Scientist: The nanobody covers a patch of helices, loops and strands on CutA1, a divalent ion tolerance protein from Methanococcus voltae.

The target sequence is MILIYSTFPSLNSAKSISELLLEKKLIFCANFWEHNSLYLGKTSDTLDYNEKILKNMDDGNSQIITSYEVGVVYKTSSKNWNELCNLFSEIHPYSTPILLKINVEELNSEFKEHLSNYGFK

The starting nanobody is QVQLVEYGGGSVQAGGYLRLSCVASGSIFKTHNMGWYRQAPGKERELVASITRKDYPNYADSVKGRFTISRDNAKNTVYLQMNSLKPEDTAVYYCAALPATPYDPGYWGQGTQVTVSS

Computed backbone of the complex, before any changes:
């Protein structure tokens, strides 16, 4: 079993893509949540629609930006990783999205059996 | 220099149709997925439709089945075909280049007004 972490610009895109992945049986589950991110940007950068300057830095060249995002965690089998990466290159709203593969060391035996009933391990 | 220019806005009666187009500078069109946002008076800007560089579309629930997004890579142009228009679709529509990564900026045009009268 692996988890795949990604972020999406909107709730609709996270939901729509998760539904597609479930229909293709490439994931068992998608958990997603709206959140804000803080990150370092340059004062010369153009802000996106869901970005705001939280703070200008004392160096005069950088700023802390806050943005709205939707985080998603997919539960799936390790064998689906390459297919999911290829599919995300076609369908993800970001052209260069974050995709983090997280290996699950152990999970409870009852849930492991539940996953195997749906063809995931 | 990033430039996105919208065309095709206007006024139409409910049940009518409009086609918006957006011409983007070529470097942006090659590196960014494209979309359409709209903003009604007193409301936040919302993503209406997006399309990836590999022609995969996504739609807001409110427009599914009525709107179609498409792109023409040879002309660096993205289109929004809007059918079965409702008064609730009245807004300024913005062409957008979506951010390449979650931490990079996106871009948008000046917008075009769409007005749907009942």
């Amino acid at each position: 079993m692996i988890l795949i972490y990604s972020t999406f610009p909107s709730l609709n895109s996270a939901k729509s893509i998760s539904e597609l992945l479930l229909e293709k049986k490439l994931i068992f589950c998608a958990n997603f949540w709206e959140h804000n991110s803080l990150y370092l940007g340059k004062t010369s950068d153009t802000l996106d629609y869901n970005e705001k300057i939280l703070k200008n830095m004392d160096d005069g060249n950088s700023q802390i930006i806050t943005s709205y995002e939707v985080g998603v965690v997919y539960k799936t089998s390790s064998k689906n990783w390459n297919e999911l990466c290829n599919l995300f290159s076609e369908i993800h709203p970001y052209s260069t999205p974050i995709l983090l593969k997280i290996n699950v060391e152990e999970l409870n035996s009852e849930f492991k059996e539940h996953l195997s009933n749906y063809g995931f391990k | 220099q990033v430039q996105l220019v919208e065309y095709g806005g206007g006024s139409v009666q409910a049940g009518g149709y409009l086609r918006l187009s957006c011409v983007a500078s070529g470097s942006i069109f090659k590196t960014h997925n494209m979309g359409w946002y709209r903003q009604a008076p007193g409301k936040e800007r919302e993503l209406v439709a997006s399309i990836t560089r590999k022609d995969y579309p996504n739609y807001a629930d409110s427009v599914k089945g009525r709107f179609t997004i498409s792109r023409d890579n040879a002309k660096n142009t993205v289109y929004l075909q809007m059918n079965s228009l409702k008064p609730e679709d009245t807004a300024v529509y913005y062409c957008a280049a979506l951010p390449a990564t979650p931490y990079d900026p996106g871009y948008w045009g000046q917008g075009t007004q769409v007005t749907v009268s009942s």

Numbering runs sequentially along each chain, without an antibody scheme. What sits where?

Colleague: All structures and outcomes here come from computation, not measurement. The binder's CDR2 lies against helical target residues S13, S16, L20, E90 and I91. CDR1 and CDR3 meet the target loop from H92 to I98, while the framework packs against target Y49.

Scientist: What does the first trial, N58L, do?

Colleague: Predicted affinity increases. In CDR2, N58 touches target S13 and hydrogen-bonds to S16. Leucine gives up that bond, keeps S13 and reaches I17 and P93, nonpolar neighbors that probably suit it better. Although CDR3 loses contacts with target D48 and I98, this becomes the current lead.

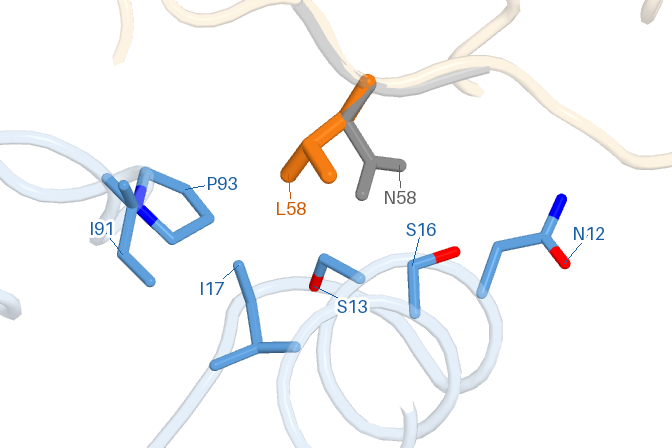
N58L near target S13, S16, I17 and P93, with the old side chain gray, the new one orange and target residues blue. Only one of the repeated predictions is pictured each time, with dashes for its possible hydrogen bonds; the description keeps to bonds found in a majority of the models.

Scientist: And T52K?

Colleague: It ranks far worse. T52, in CDR2, hydrogen-bonds to the backbone of target E90 and nestles against E90 and I91. The variant has no reliable pose, but lysine is plausibly too long to reproduce that close fit.

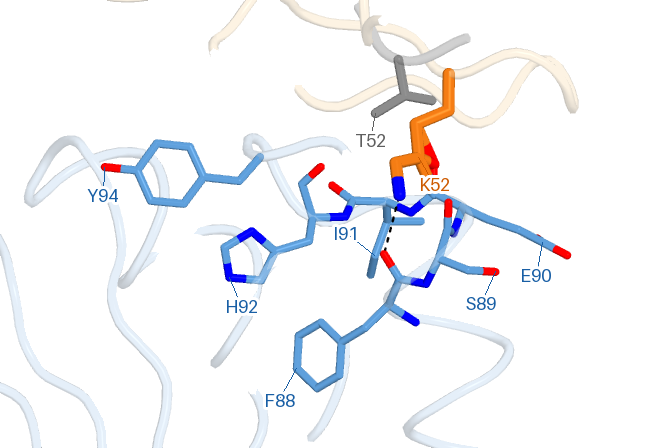
T52K beside target E90, I91 and H92.

Scientist: How about T101I/Y103D in CDR3?

Colleague: The pair is predicted to impair binding severely, leaving the placement uncertain. In the current lead, T101 rests on target T96 and Y103 on Y39. Trading an aromatic ring for a charge could be costly, though the mutations are not separated.

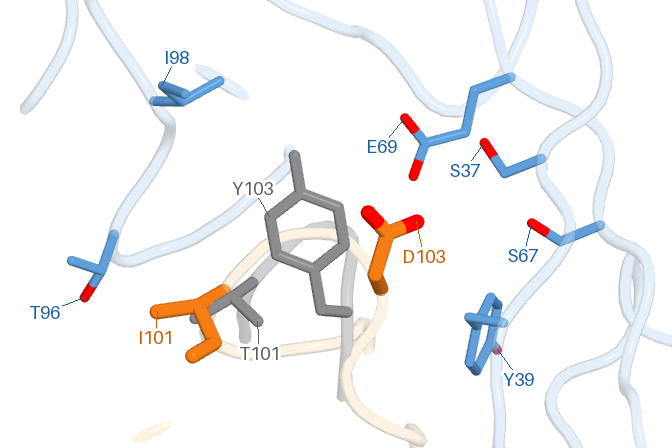
T101I/Y103D with target Y39, T96 and I98.

Scientist: What happens with T52N/Y107F?

Colleague: Predicted affinity decreases sharply, and no dependable pose emerges. Y107 in CDR3 has no lasting target contact, so suspicion falls on losing T52's fit against target E90 and I91. Asparagine can hydrogen-bond too, but its shape differs.

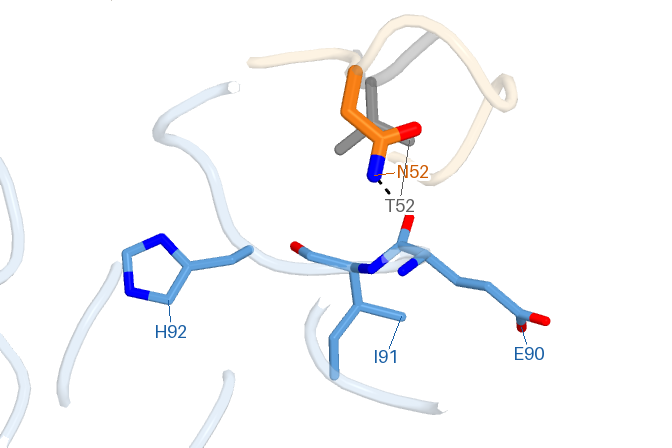
T52N near target E90, I91 and H92.

Scientist: And Y56D/P102R?

Colleague: That ranks much worse, with no trustworthy arrangement. Y56 in CDR2 covers target L20 and I91, an unwelcoming surface for aspartate. P102 in CDR3 leans on target Y94, and arginine is longer, charged and more flexible. Either could be responsible.

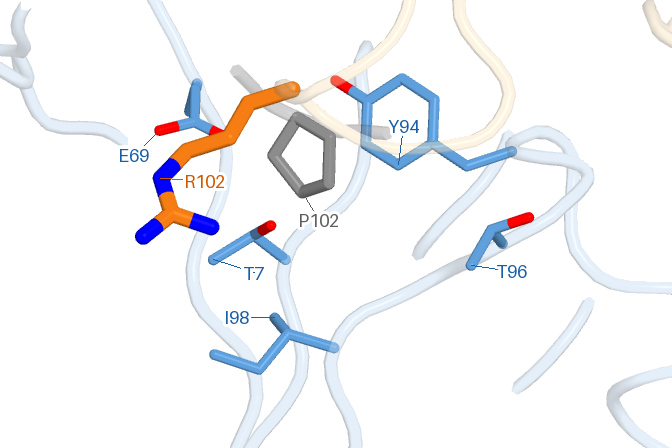
P102R laid onto the earlier design's pose, near target Y94, T96 and I98.

Scientist: What about N33L/K54Y/P105A/Y107L?

Colleague: The modelled interface deteriorates badly, and the binder cannot be placed with confidence. N33 in CDR1 hydrogen-bonds to the backbone of target H92 and P93, which leucine's side chain cannot do. But K54 also touches target E90, and P105 touches D45 and T46, so the cause stays open.

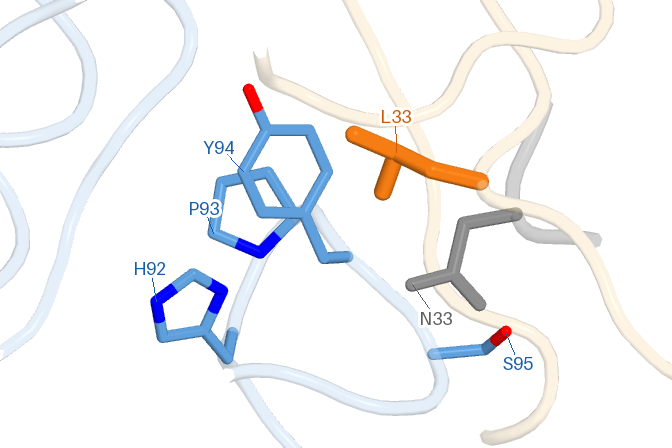
N33L laid onto the earlier design's pose, beside target H92 through S95.

Scientist: How does N33T/Y56F fare?

Colleague: It ranks better and becomes the current lead. T33 keeps the backbone bond to target P93, though not to H92. F56 retains L20 and I91 and adds I17, suggesting this nonpolar patch has no need of tyrosine's hydroxyl. Binder Y59 gains a backbone bond to target N12, and CDR3 regains I98. The credit belongs to the pair.

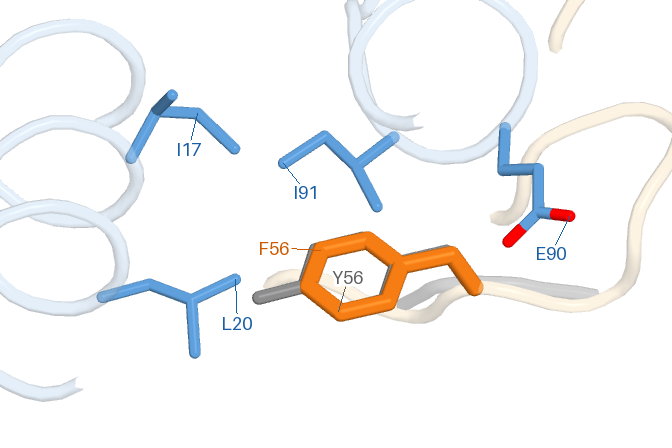
Y56F against target I17, L20 and I91.

Scientist: And T33S/R53F/K54D/P102D?

Colleague: Predicted affinity decreases steeply, without a credible pose. T33 holds target P93, R53 grazes S95, K54 lies against E90, and P102 against Y94 and I98. Aspartate might repel E90 or sit poorly by those hydrophobic residues, but no mutation is isolated.

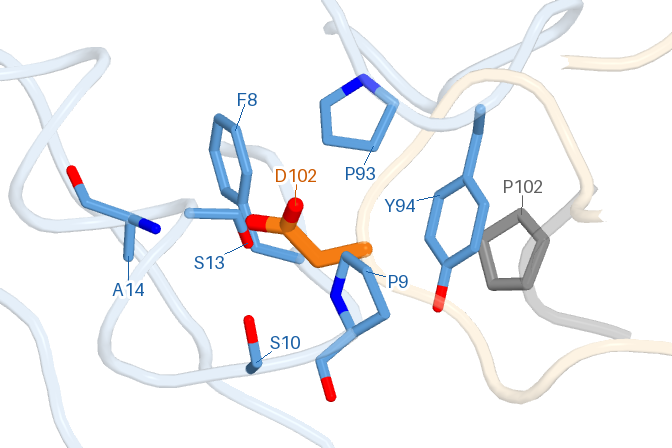
P102D laid onto the earlier design's pose, near target P9, P93 and Y94.

Scientist: What does H32W/P99D give?

Colleague: A far worse ranking, and an unresolved placement. H32 in CDR1 makes no consistent target contact, while P99 in CDR3 rests on target Y94. Replacing proline may loosen the loop in this setting.

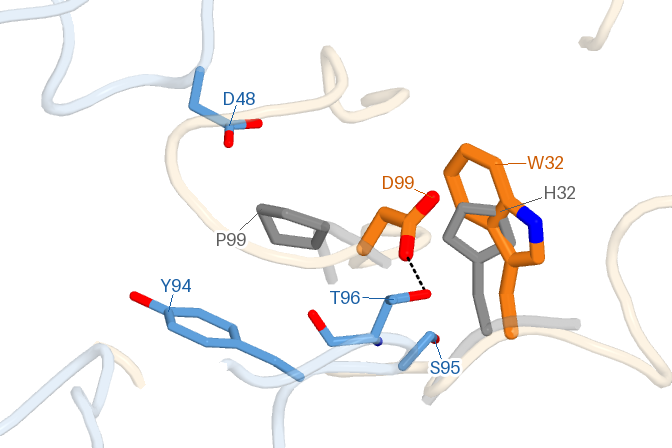
H32W/P99D with target D48, Y94, S95 and T96.

Scientist: What about G106K in CDR3?

Colleague: It is predicted to impair binding. Glycine's backbone hydrogen-bonds to target D48, whereas lysine packs against D48 and forms a salt bridge. The charge pair apparently fails to repay the lost bond or glycine's conformational freedom.

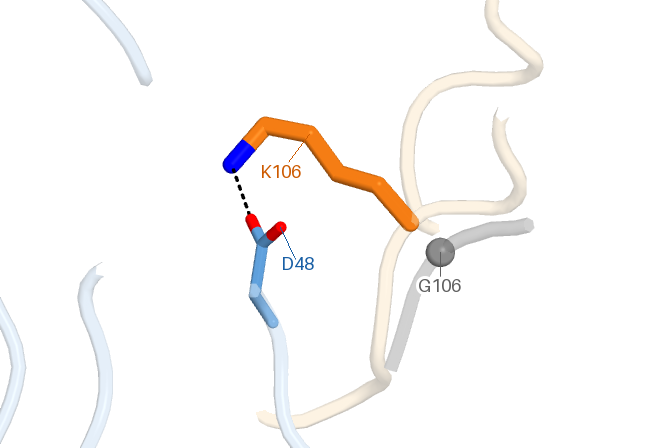
G106K beside target D48.

Scientist: And L58F/Y107K?

Colleague: The modelled interface deteriorates greatly, with no convincing pose. L58 fits against target S13 and I17, where a rigid ring may be too bulky. Y107 lacks a stable contact, but lysine there could still disturb CDR3.

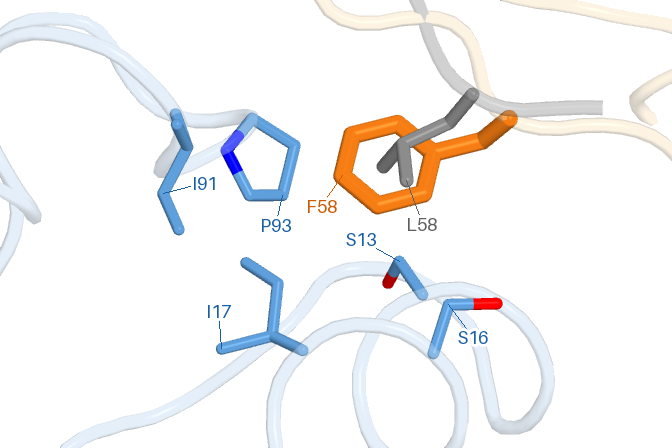
L58F near target S13, I17 and P93.

Scientist: How does Y103L do?

Colleague: Predicted affinity decreases substantially. Tyrosine packs against target Y39 and I98, while leucine holds neither, and a backbone bond gained between binder A100 and target S95 does not compensate. The ring's reach and flat face seem to matter more than hydrophobicity alone.

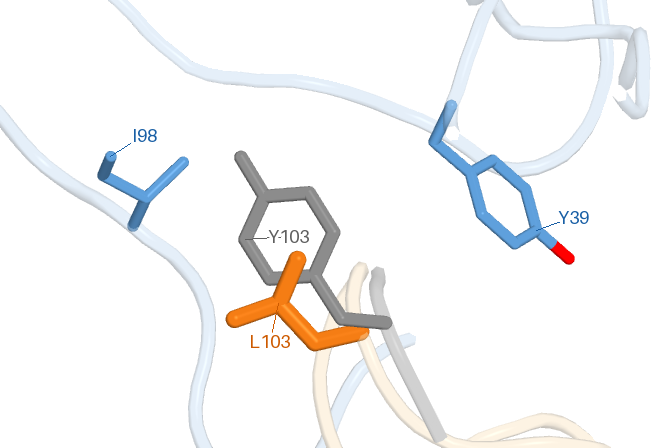
Y103L with target Y39 and I98.

Scientist: And H32W alone?

Colleague: It ranks worse, though less drastically than with P99D. Neither side chain engages the target steadily, yet binder T31 and Y59 lose backbone bonds to target S95 and N12, and P102 loses I98. The effect looks indirect, perhaps through loop shape.

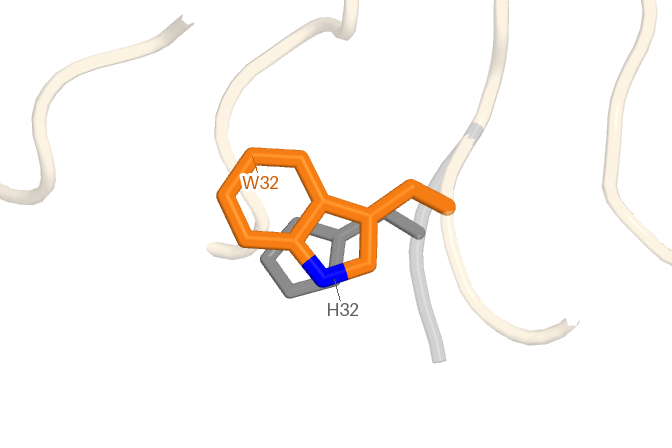
H32W, with no target residue close enough to be drawn.

Scientist: What about H32W/T33N/P99D/D104S?

Colleague: The modelled interface improves, making this the current lead. The restored N33 hydrogen-bonds to the backbone of target H92, P93 and Y94. D99 leaves Y94 to bond with the backbone of T96, W32 brushes S95, and S104 drops a faint contact with D48. Binder R53 gains a bond to the target's S95 backbone, and framework L47 reaches P9 and S10, although T31, Y59 and A100 lose backbone bonds.

So H32W/P99D depends on context. Asparagine's bonding or removing an acid near target D48 may make the difference, but T33N and D104S are not separated.

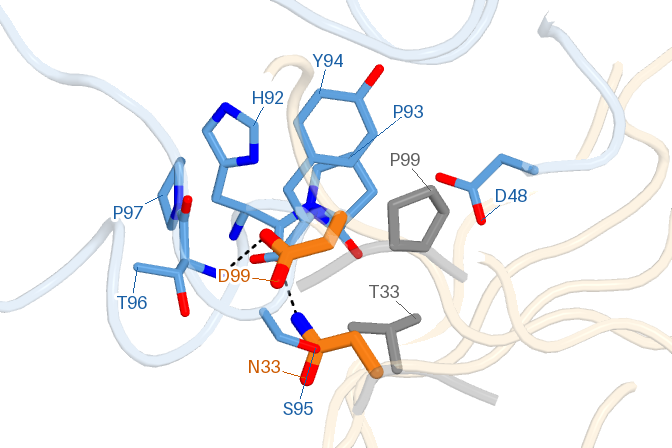
T33N and P99D beside target H92 through P97.

Scientist: And P105L in CDR3?

Colleague: Predicted affinity is essentially unchanged, so the current lead stays. Proline only skims target T46, and leucine finds no lasting partner. Binder T101 and S104 gain contacts with target E69 and D48, while D61 loses its salt bridge to K15, changes that may offset each other.

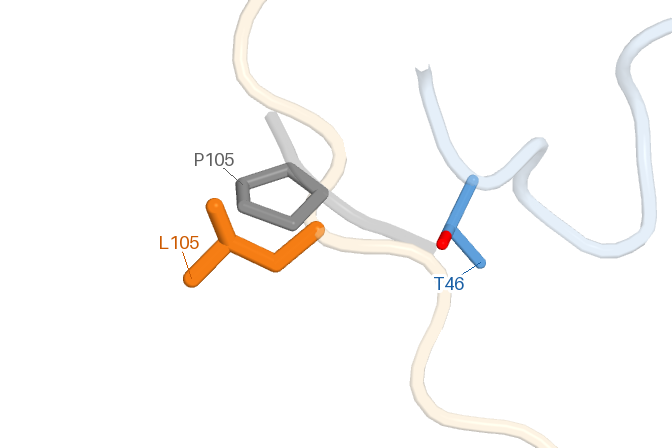
P105L near target T46.

Scientist: What comes of R53Y/L58Q/L98F/Y103Q?

Colleague: It ranks far worse, with no reliable pose. The mutations alter R53, bonded to target S95, and L98, which lies along P93 to S95. They also put polar glutamines where L58 meets target I17 and Y103 meets Y39. Any of these could contribute.

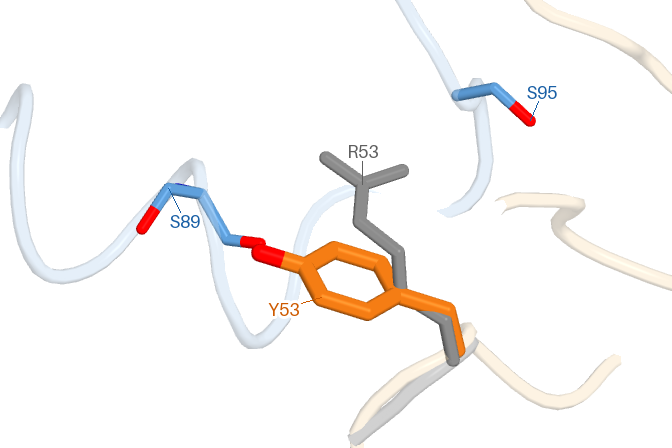
R53Y laid onto the earlier design's pose, near target S89 and S95.

Scientist: Which design is best overall?

Colleague: The one carrying H32W/Y56F/N58L/P99D/D104S, with N33 back as it began. It ranks far better than the start, and its predicted interface is confident.

Its sequence is QVQLVEYGGGSVQAGGYLRLSCVASGSIFKTWNMGWYRQAPGKERELVASITRKDFPLYADSVKGRFTISRDNAKNTVYLQMNSLKPEDTAVYYCAALDATPYSPGYWGQGTQVTVSS

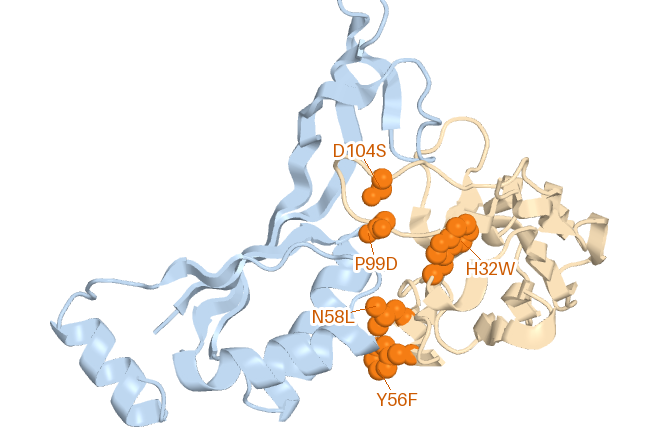
The whole final complex, with the target pale blue, the binder pale orange and side chains that differ from the start as orange spheres.

Scientist: So what does this target want from a binder?

Colleague: The predictions favor hydrophobic side chains, F56 and L58, over the target's I17, L20, I91 and P93 patch, with compact T52 bonding to the E90 backbone. The target's H92 to T96 backbone suits hydrogen-bonding partners, supplied by N33, R53, D99 and the main chain of L98. Target Y39 favors an aromatic ring at binder position 103, while framework Y37, R45 and W108 pack around target Y49.

The predictions argue against lysine at 52 or 106, leucine at 103, and H32W or H32W/P99D without the accompanying mutations. Charge at 56 or 102 and extra bulk at 58 are also suspect, though they appear only in combinations.